# Side-chain chemistry of a minibinder against a Ligilactobacillus helix-turn-helix protein

A surface that mixes hydrocarbon with charge poses a double problem: a binder must cover the nonpolar parts without depriving nearby polar groups of partners. The site studied here, on a helix-turn-helix type 11 domain-containing protein from Ligilactobacillus, was such a surface.

Target sequence: MKAIELTHSEDKVLSVIRATTEPIRSKEIAELTNLSVRQVFKAIENLRHKGIPVVASRNGTTGVKIAKTEEEKEKCIRTLTNQSAKILETSTRLKNADLETWKKRVKVM

Starting minibinder, 81 residues: MKKLSEKELKKAIGRLLIKMEKEKSKKQVRRWRKFFIKNVKSVEHYLQFLKFLKRNAKDYPKSIKKEAKELIKQAEELLKE

Predicted starting complex, target first:
């Protein structure tokens, strides 16, 4: 079994999340760890990349926790998949933008 | 070293937090204590919280880190039961 190697920041963030059964907000994690909220988000992303099942409890408004069930994992996966789809759609819309004519089409409603 | 019960381990973590608060970073340690009181409810949680404290103890006297390590061992022993 391959060991998961964590950075100092990832280890601190994970330890806080694992020290409770309740979802914990990223702002509170940041305060406890003396990290910025951006650093906490990056640590959570990296933990997920490393196979640690950190999930949002609902729509990300109530915080993060360790998933206990496959259902909790799948719900978070669907949210991430939907976000990826929206990013791809934006990229496609930009690809199709017309540099010569877009100004003529601008209309304030 | 004698084995601590869960209740004794909880009290020992509280005493460690008091020592850390007296040493430095009073506001930060008070945040850690507030989190501990509110959220840390089981021996598994005690273990993870102690690991967090040990990680943050590098700038504290060596006795603080040593105490955290000993309490981690105590939590691990309780989890074997």
């Amino acid at each position: 079994m391959k060991a998961i190697e964590l950075t100092h920041s990832e280890d601190k963030v994970l330890s806080v999340i694992r020290a409770t059964t309740e979802p914990i907000r990223s702002k509170e994690i940041a305060e406890l760890t003396n990290l910025s909220v951006r650093q906490v988000f990056k640590a959570i992303e990296n933990l997920r990349h490393k196979g640690i099942p950190v999930v949002a409890s609902r729509n990300g408004t109530t915080g993060v926790k360790i998933a206990k069930t496959e259902e909790e994992k799948e719900k978070c996966i669907r949210t991430l998949t939907n976000q990826s789809a929206k990013i791809l759609e934006t990229s496609t819309r930009l690809k199709n933008a017309d540099l010569e004519t877009w100004k003529k089409r601008v209309k304030v409603m | 070293m004698k084995k601590l019960s869960e209740k004794e381990l909880k009290k020992a973590i509280g005493r460690l937090l008091i020592k850390m608060e007296k040493e430095k970073s009073k506001k930060q340690v008070r945040r850690w204590r507030k989190f501990f009181i509110k959220n840390v409810k089981s021996v598994e949680h005690y273990l993870q919280f102690l690991k967090f404290l040990k990680r943050n103890a590098k700038d504290y006297p060596k006795s603080i880190k040593k105490e955290a390590k000993e309490l981690i061992k105590q939590a691990e022993e309780l989890l074997k039961e």

The target presented two helical segments and an intervening loop, with nonpolar Val16, Ala19, Ile24 and Leu32 among charged Asp11, Lys12, Arg18, Glu22 and Glu28. The binder approached with its second and third helices. All structures and effects on binding reported here came from computation, not experiment. Each step was compared with the working design, the best so far, which changed only when a step improved on it.

## Step 1: Glutamate 44 to glutamine

Mutating glutamate 44 to glutamine, in binder helix 3, was expected to hurt. Glu44 had formed a salt bridge with the target's Arg18, whereas Gln44 held no steady contact. New contacts with target Thr21 appeared elsewhere, but apparently did not compensate for the missing charge pair.

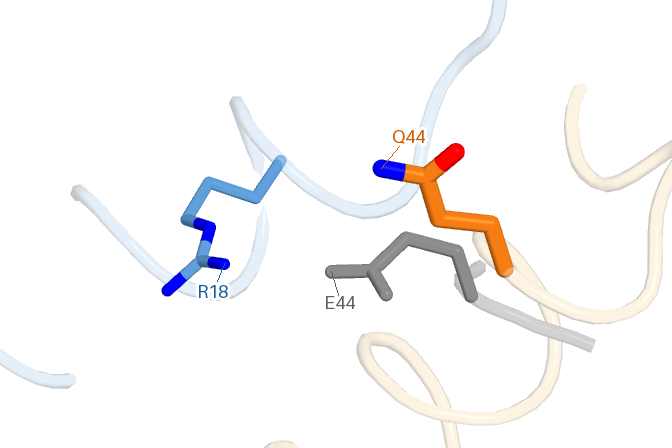
Glutamate 44 to glutamine beside Arg18, with the old side chain gray, the new one orange and target residues blue. Each close-up shows one of several predicted models, with close polar atoms joined by dashes; the text follows the consensus of the predictions, so the two can differ.

## Step 2: Tryptophan 32 to tyrosine, glutamate 44 to lysine, lysine 51 to leucine

The predicted effect of changing tryptophan 32 to tyrosine, glutamate 44 to lysine and lysine 51 to leucine was negative. In helix 2, Tyr32 still rested against target Leu32 but lost tryptophan's hydrogen bond to its backbone. Lys44 gave up the Arg18 salt bridge, and Leu51 lost a marginal contact with target Ser15. Their separate costs were unresolved.

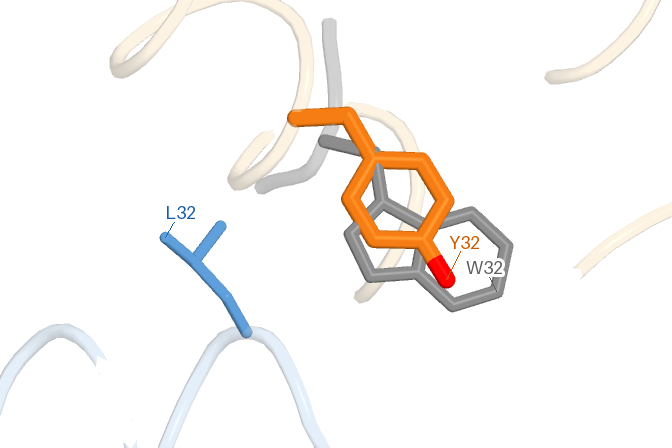
Tryptophan 32 to tyrosine beside target Leu32.

## Step 3: Histidine 45 to asparagine

Replacing histidine 45 with asparagine, in helix 3, was expected to help. Histidine had lain against target Ala19, Thr20 and Thr21. Asparagine kept the first two contacts and added a hydrogen bond to the Arg18 backbone, probably because its compact amide could reach a carbonyl near the helix's end. Asn45 entered the working design.

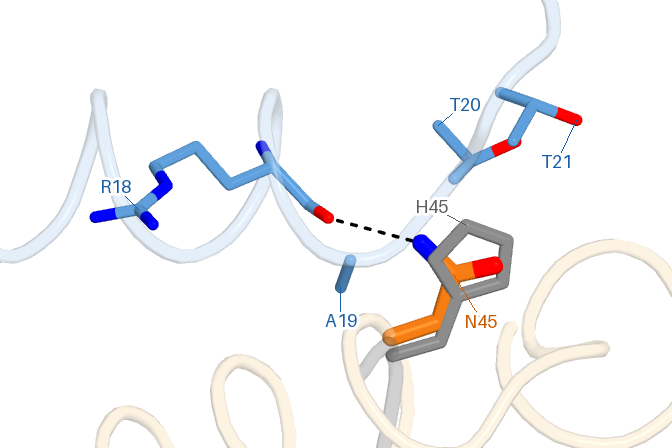
Histidine 45 to asparagine with target Arg18, Ala19, Thr20 and Thr21.

## Step 4: Phenylalanine 35 to tyrosine, glutamate 44 to arginine, phenylalanine 52 to leucine

Together, phenylalanine 35 to tyrosine, glutamate 44 to arginine and phenylalanine 52 to leucine had a strongly negative predicted effect. No reliable binding arrangement emerged, so new contacts could not be read. The two phenylalanines had covered the target's nonpolar patch, both touching Val16 and Leu32, and Glu44 had paired with Arg18. Disturbing all three may have left too little to position the binder.

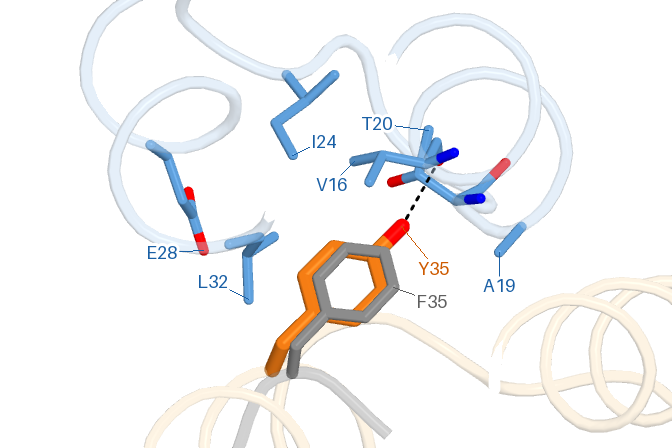
Phenylalanine 35 to tyrosine among target Val16, Ala19, Thr20, Ile24, Glu28 and Leu32.

## Step 5: Asparagine 39 to arginine

For asparagine 39 to arginine, in helix 2, the predicted effect was positive. Asn39 had only grazed the target. Arg39 formed salt bridges with target Glu22 and Glu28 and a hydrogen bond to the Pro23 backbone, while its own backbone bonded to Thr20. A long cationic side chain evidently suited this acidic corner, although binder Phe35 lost contact with Val16. The mutation was retained.

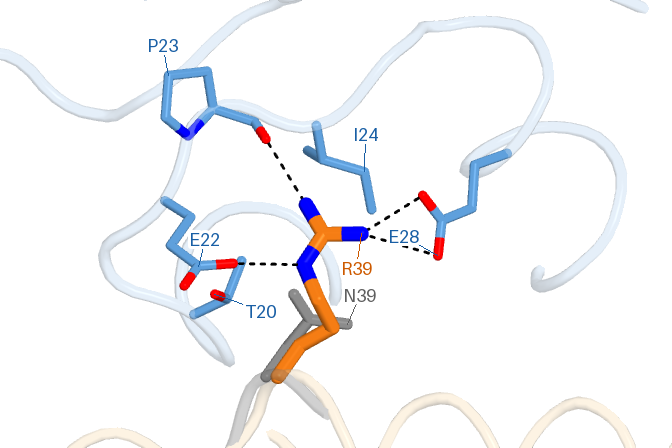
Asparagine 39 to arginine with target Thr20, Glu22, Pro23, Ile24 and Glu28.

## Step 6: Arginine 31 to phenylalanine

Changing arginine 31 to phenylalanine was expected to hurt. This helix 2 arginine had brushed target Glu31 and Leu32, and the ring settled against Glu31. The contacts did not explain the decline, though a nonpolar ring is plausibly a poorer neighbour for a carboxylate.

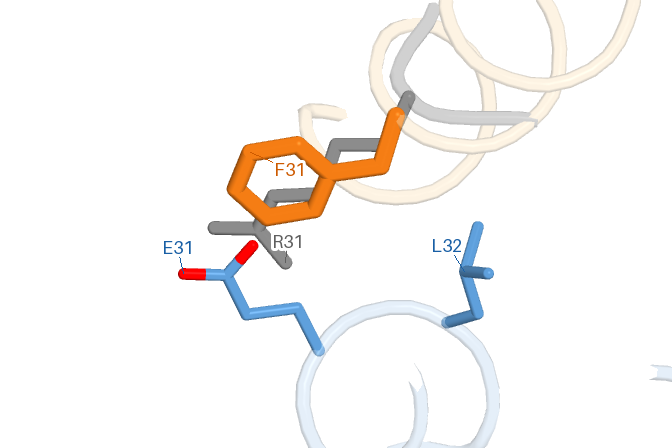
Arginine 31 to phenylalanine beside target Glu31 and Leu32.

## Step 7: Asparagine 45 to serine

Asparagine 45 to serine gave a negative predicted effect. Serine bonded to the backbone of target Ala19 instead of Arg18 and no longer touched Thr20, to which binder Arg39 also lost its hydrogen bond. Serine was probably too short to reproduce asparagine's fit.

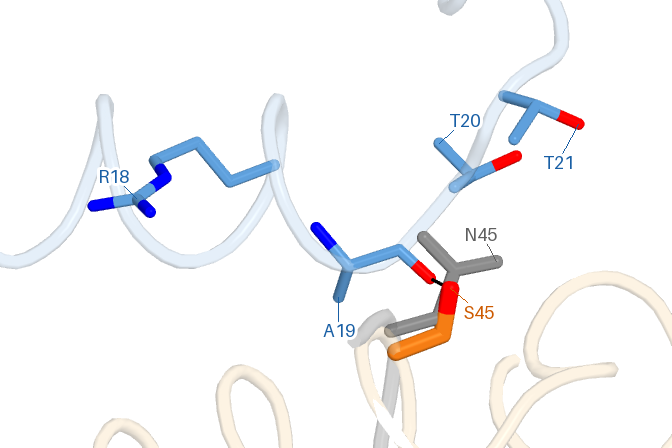
Asparagine 45 to serine with target Arg18, Ala19, Thr20 and Thr21.

## Step 8: Glutamine 28 to arginine, phenylalanine 35 to asparagine, valine 40 to methionine

Combining glutamine 28 to arginine, phenylalanine 35 to asparagine and valine 40 to methionine was expected to hurt severely. The complex could not be modelled with confidence. Gln28, in helix 2, had bonded to the backbone of target Glu31 and Leu32, while Val40, in a loop, had scarcely reached Ala19. Removing the Phe35 ring from the nonpolar patch was a plausible cause, but was not isolated.

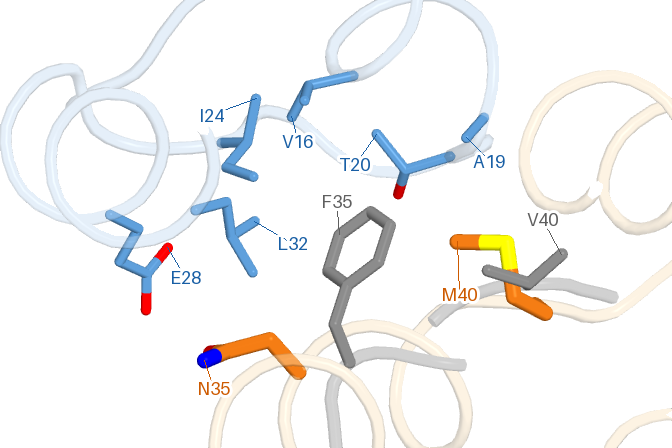
Phenylalanine 35 to asparagine and valine 40 to methionine near target Val16, Ala19, Thr20, Ile24 and Leu32.

## Step 9: Arginine 55 to alanine, asparagine 56 to serine, lysine 62 to glutamate

Arginine 55 to alanine, asparagine 56 to serine and lysine 62 to glutamate were jointly expected to help. In helix 3, Ala55 surrendered a salt bridge with target Asp11, stayed against Lys12 and bonded through its backbone to His8. Binder Phe52 gained contacts with Lys12 and Thr33, suggesting closer seating of the helix. Position 56 still only grazed Lys12, and position 62, in helix 4, remained without steady contact. All three were carried forward, with none individually credited.

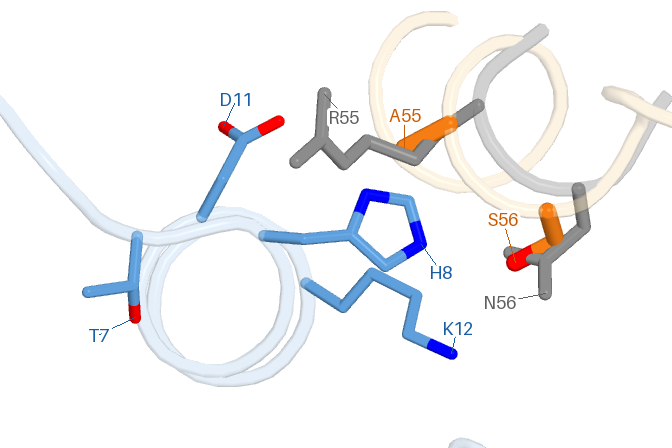
Arginine 55 to alanine and asparagine 56 to serine near target Thr7, His8, Asp11 and Lys12.

## Step 10: Phenylalanine 52 to aspartate

With phenylalanine 52 mutated to aspartate, the predicted effect was strongly negative. The ring had lain against target Lys12, Val16, Leu32 and Thr33, and without it no dependable complex was obtained. A short carboxylate presumably could neither cover this patch nor tolerate burial there.

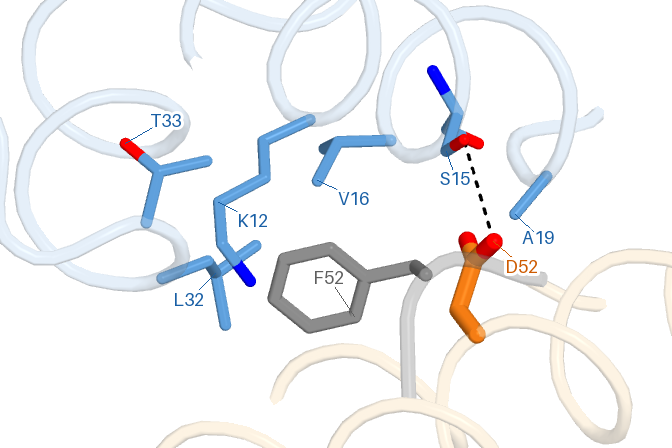
Phenylalanine 52 to aspartate among target Lys12, Ser15, Val16, Ala19, Leu32 and Thr33.

## Step 11: Phenylalanine 49 to leucine

Phenylalanine 49 to leucine, in helix 3, was expected to make little difference. Either side chain only skimmed target Ala19, consistent with a peripheral role, although binder Phe52 and Ala55 lost their respective contacts with Leu32 and His8. Phe49 was kept.

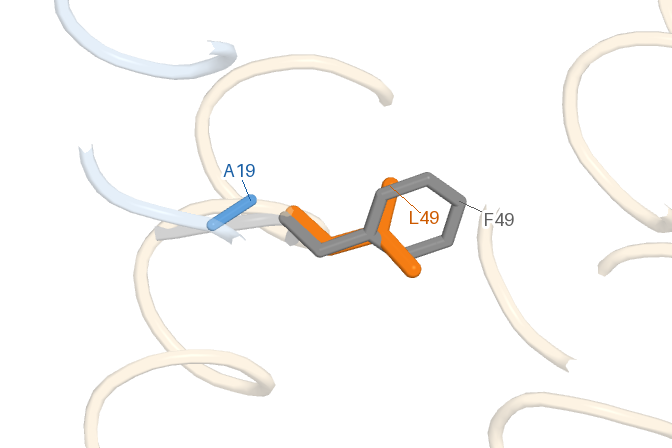
Phenylalanine 49 to leucine beside target Ala19.

## Step 12: Arginine 39 to asparagine, asparagine 45 to histidine, alanine 55 to arginine

Reverting arginine 39 to asparagine, asparagine 45 to histidine and alanine 55 to arginine was expected to hurt. The salt bridges to target Glu22 and Glu28 disappeared, as did the bond to the Arg18 backbone. Arg55 regained Asp11 and bonded to His8, but this seemingly did not offset those losses.

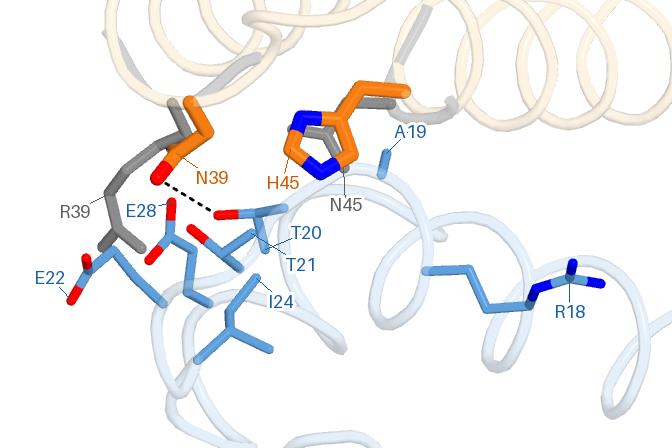
Arginine 39 to asparagine and asparagine 45 to histidine near target Arg18, Ala19, Thr20, Glu22 and Glu28.

## Step 13: Phenylalanine 52 to leucine

The predicted effect of phenylalanine 52 to leucine alone was about neutral. Leucine kept target Lys12 and Val16 but no longer reached Leu32 or Thr33. Set against the aspartate result, this suggested that hydrophobicity mattered here more than aromaticity. The working design retained Phe52.

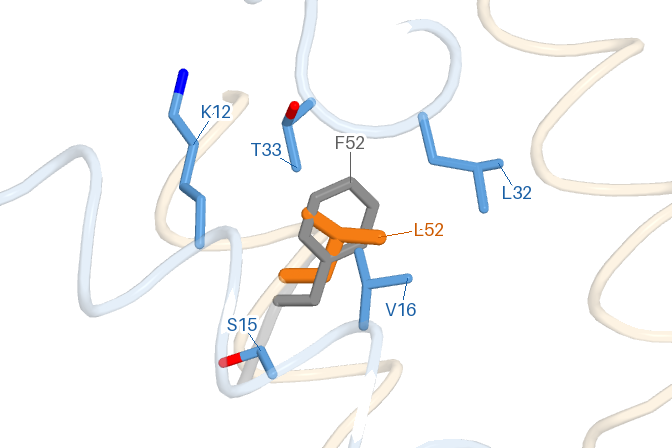
Phenylalanine 52 to leucine among target Lys12, Ser15, Val16, Leu32 and Thr33.

## Step 14: Phenylalanine 35 to tyrosine, alanine 55 to glycine, serine 56 to aspartate

Phenylalanine 35 to tyrosine, alanine 55 to glycine and serine 56 to aspartate were together expected to hurt greatly. Tyr35 bonded to the target's Val16 backbone but lost Thr20. Gly55 lost both the His8 hydrogen bond and the Lys12 contact, while Asp56 formed a salt bridge with Lys12. The new polar contacts may have been outweighed by poorer packing and glycine's tendency to loosen helices.

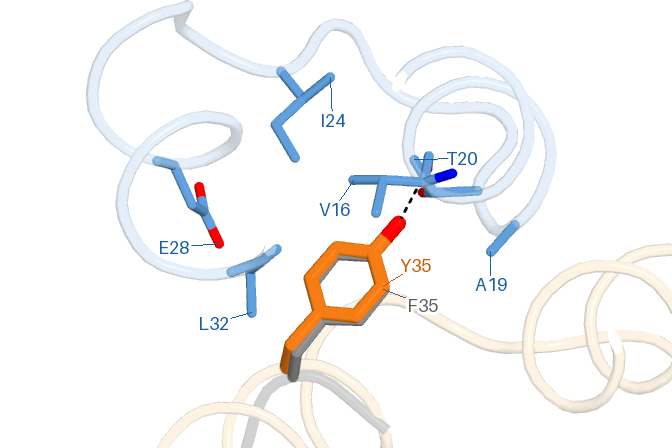
Phenylalanine 35 to tyrosine with target Val16, Ala19, Thr20, Ile24 and Leu32.

## Step 15: Phenylalanine 35 to tyrosine

By itself, phenylalanine 35 to tyrosine had a negative predicted effect. The ring kept its contacts and gained a hydrogen bond to the target's Val16 backbone, but binder Arg39 lost its salt bridge with Glu22. Accommodating the hydroxyl probably cost more than its bond returned. The decline was smaller than in steps 4 and 14, suggesting that the accompanying mutations had contributed there.

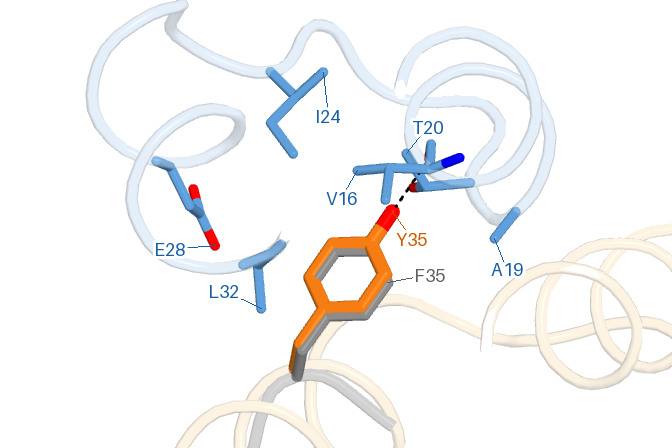
Phenylalanine 35 to tyrosine among target Val16, Ala19, Thr20, Ile24, Glu28 and Leu32.

## Step 16: Lysine 58 to glycine

Lysine 58 to glycine was expected neither to help nor to hurt appreciably. This loop lysine had made only a glancing contact with target His8, which glycine lacked, so there was probably little to lose. The mutation was not adopted.

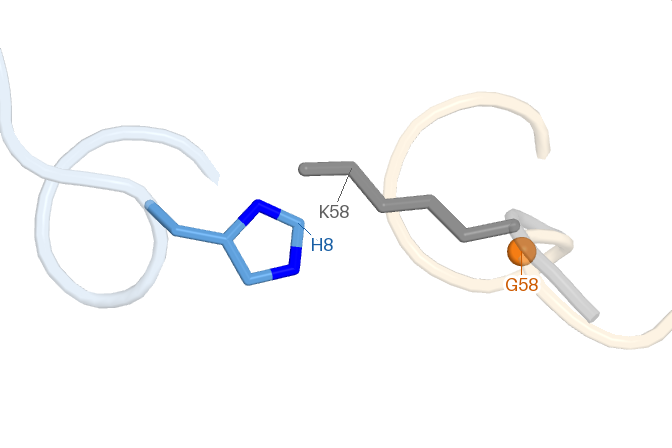
Lysine 58 to glycine beside target His8.

## The resulting design and the target's preferences

The best design was that of step 9, carrying Arg39, Asn45, Ala55, Ser56 and Glu62. Its interface was modelled with confidence, and it was predicted to bind far better than the starting design.

Final sequence: MKKLSEKELKKAIGRLLIKMEKEKSKKQVRRWRKFFIKRVKSVENYLQFLKFLKASAKDYPESIKKEAKELIKQAEELLKE

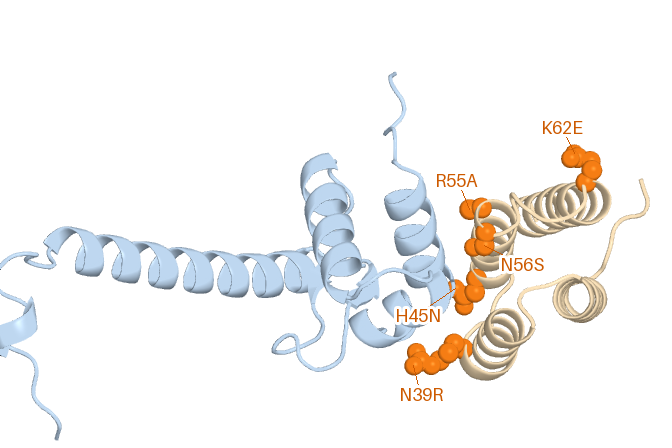
The final complex, with the target pale blue, the binder pale orange and side chains that differ from the start as orange spheres.

The predictions favored a nonpolar centre: phenylalanine at binder position 35, against target Ala19, Ile24 and Leu32, and phenylalanine or leucine at 52, over Val16. Around it they favored Arg39 facing target Glu22 and Glu28, Glu44 facing Arg18, and Asn45 reaching the Arg18 backbone. Binder Gln28 and Trp32 supplied hydrogen bonds to the target backbone and Gln48 rested on Arg18 and Ala19, but none was varied alone; Ala55 was likewise favored only in combination.

The predictions argued against a hydroxyl on the ring at 35, a carboxylate at 52, loss of the negative charge at 44, histidine or serine at 45, and phenylalanine at 31. An added hydrogen bond or salt bridge did not by itself ensure better predicted binding, particularly when neighbouring contacts were lost.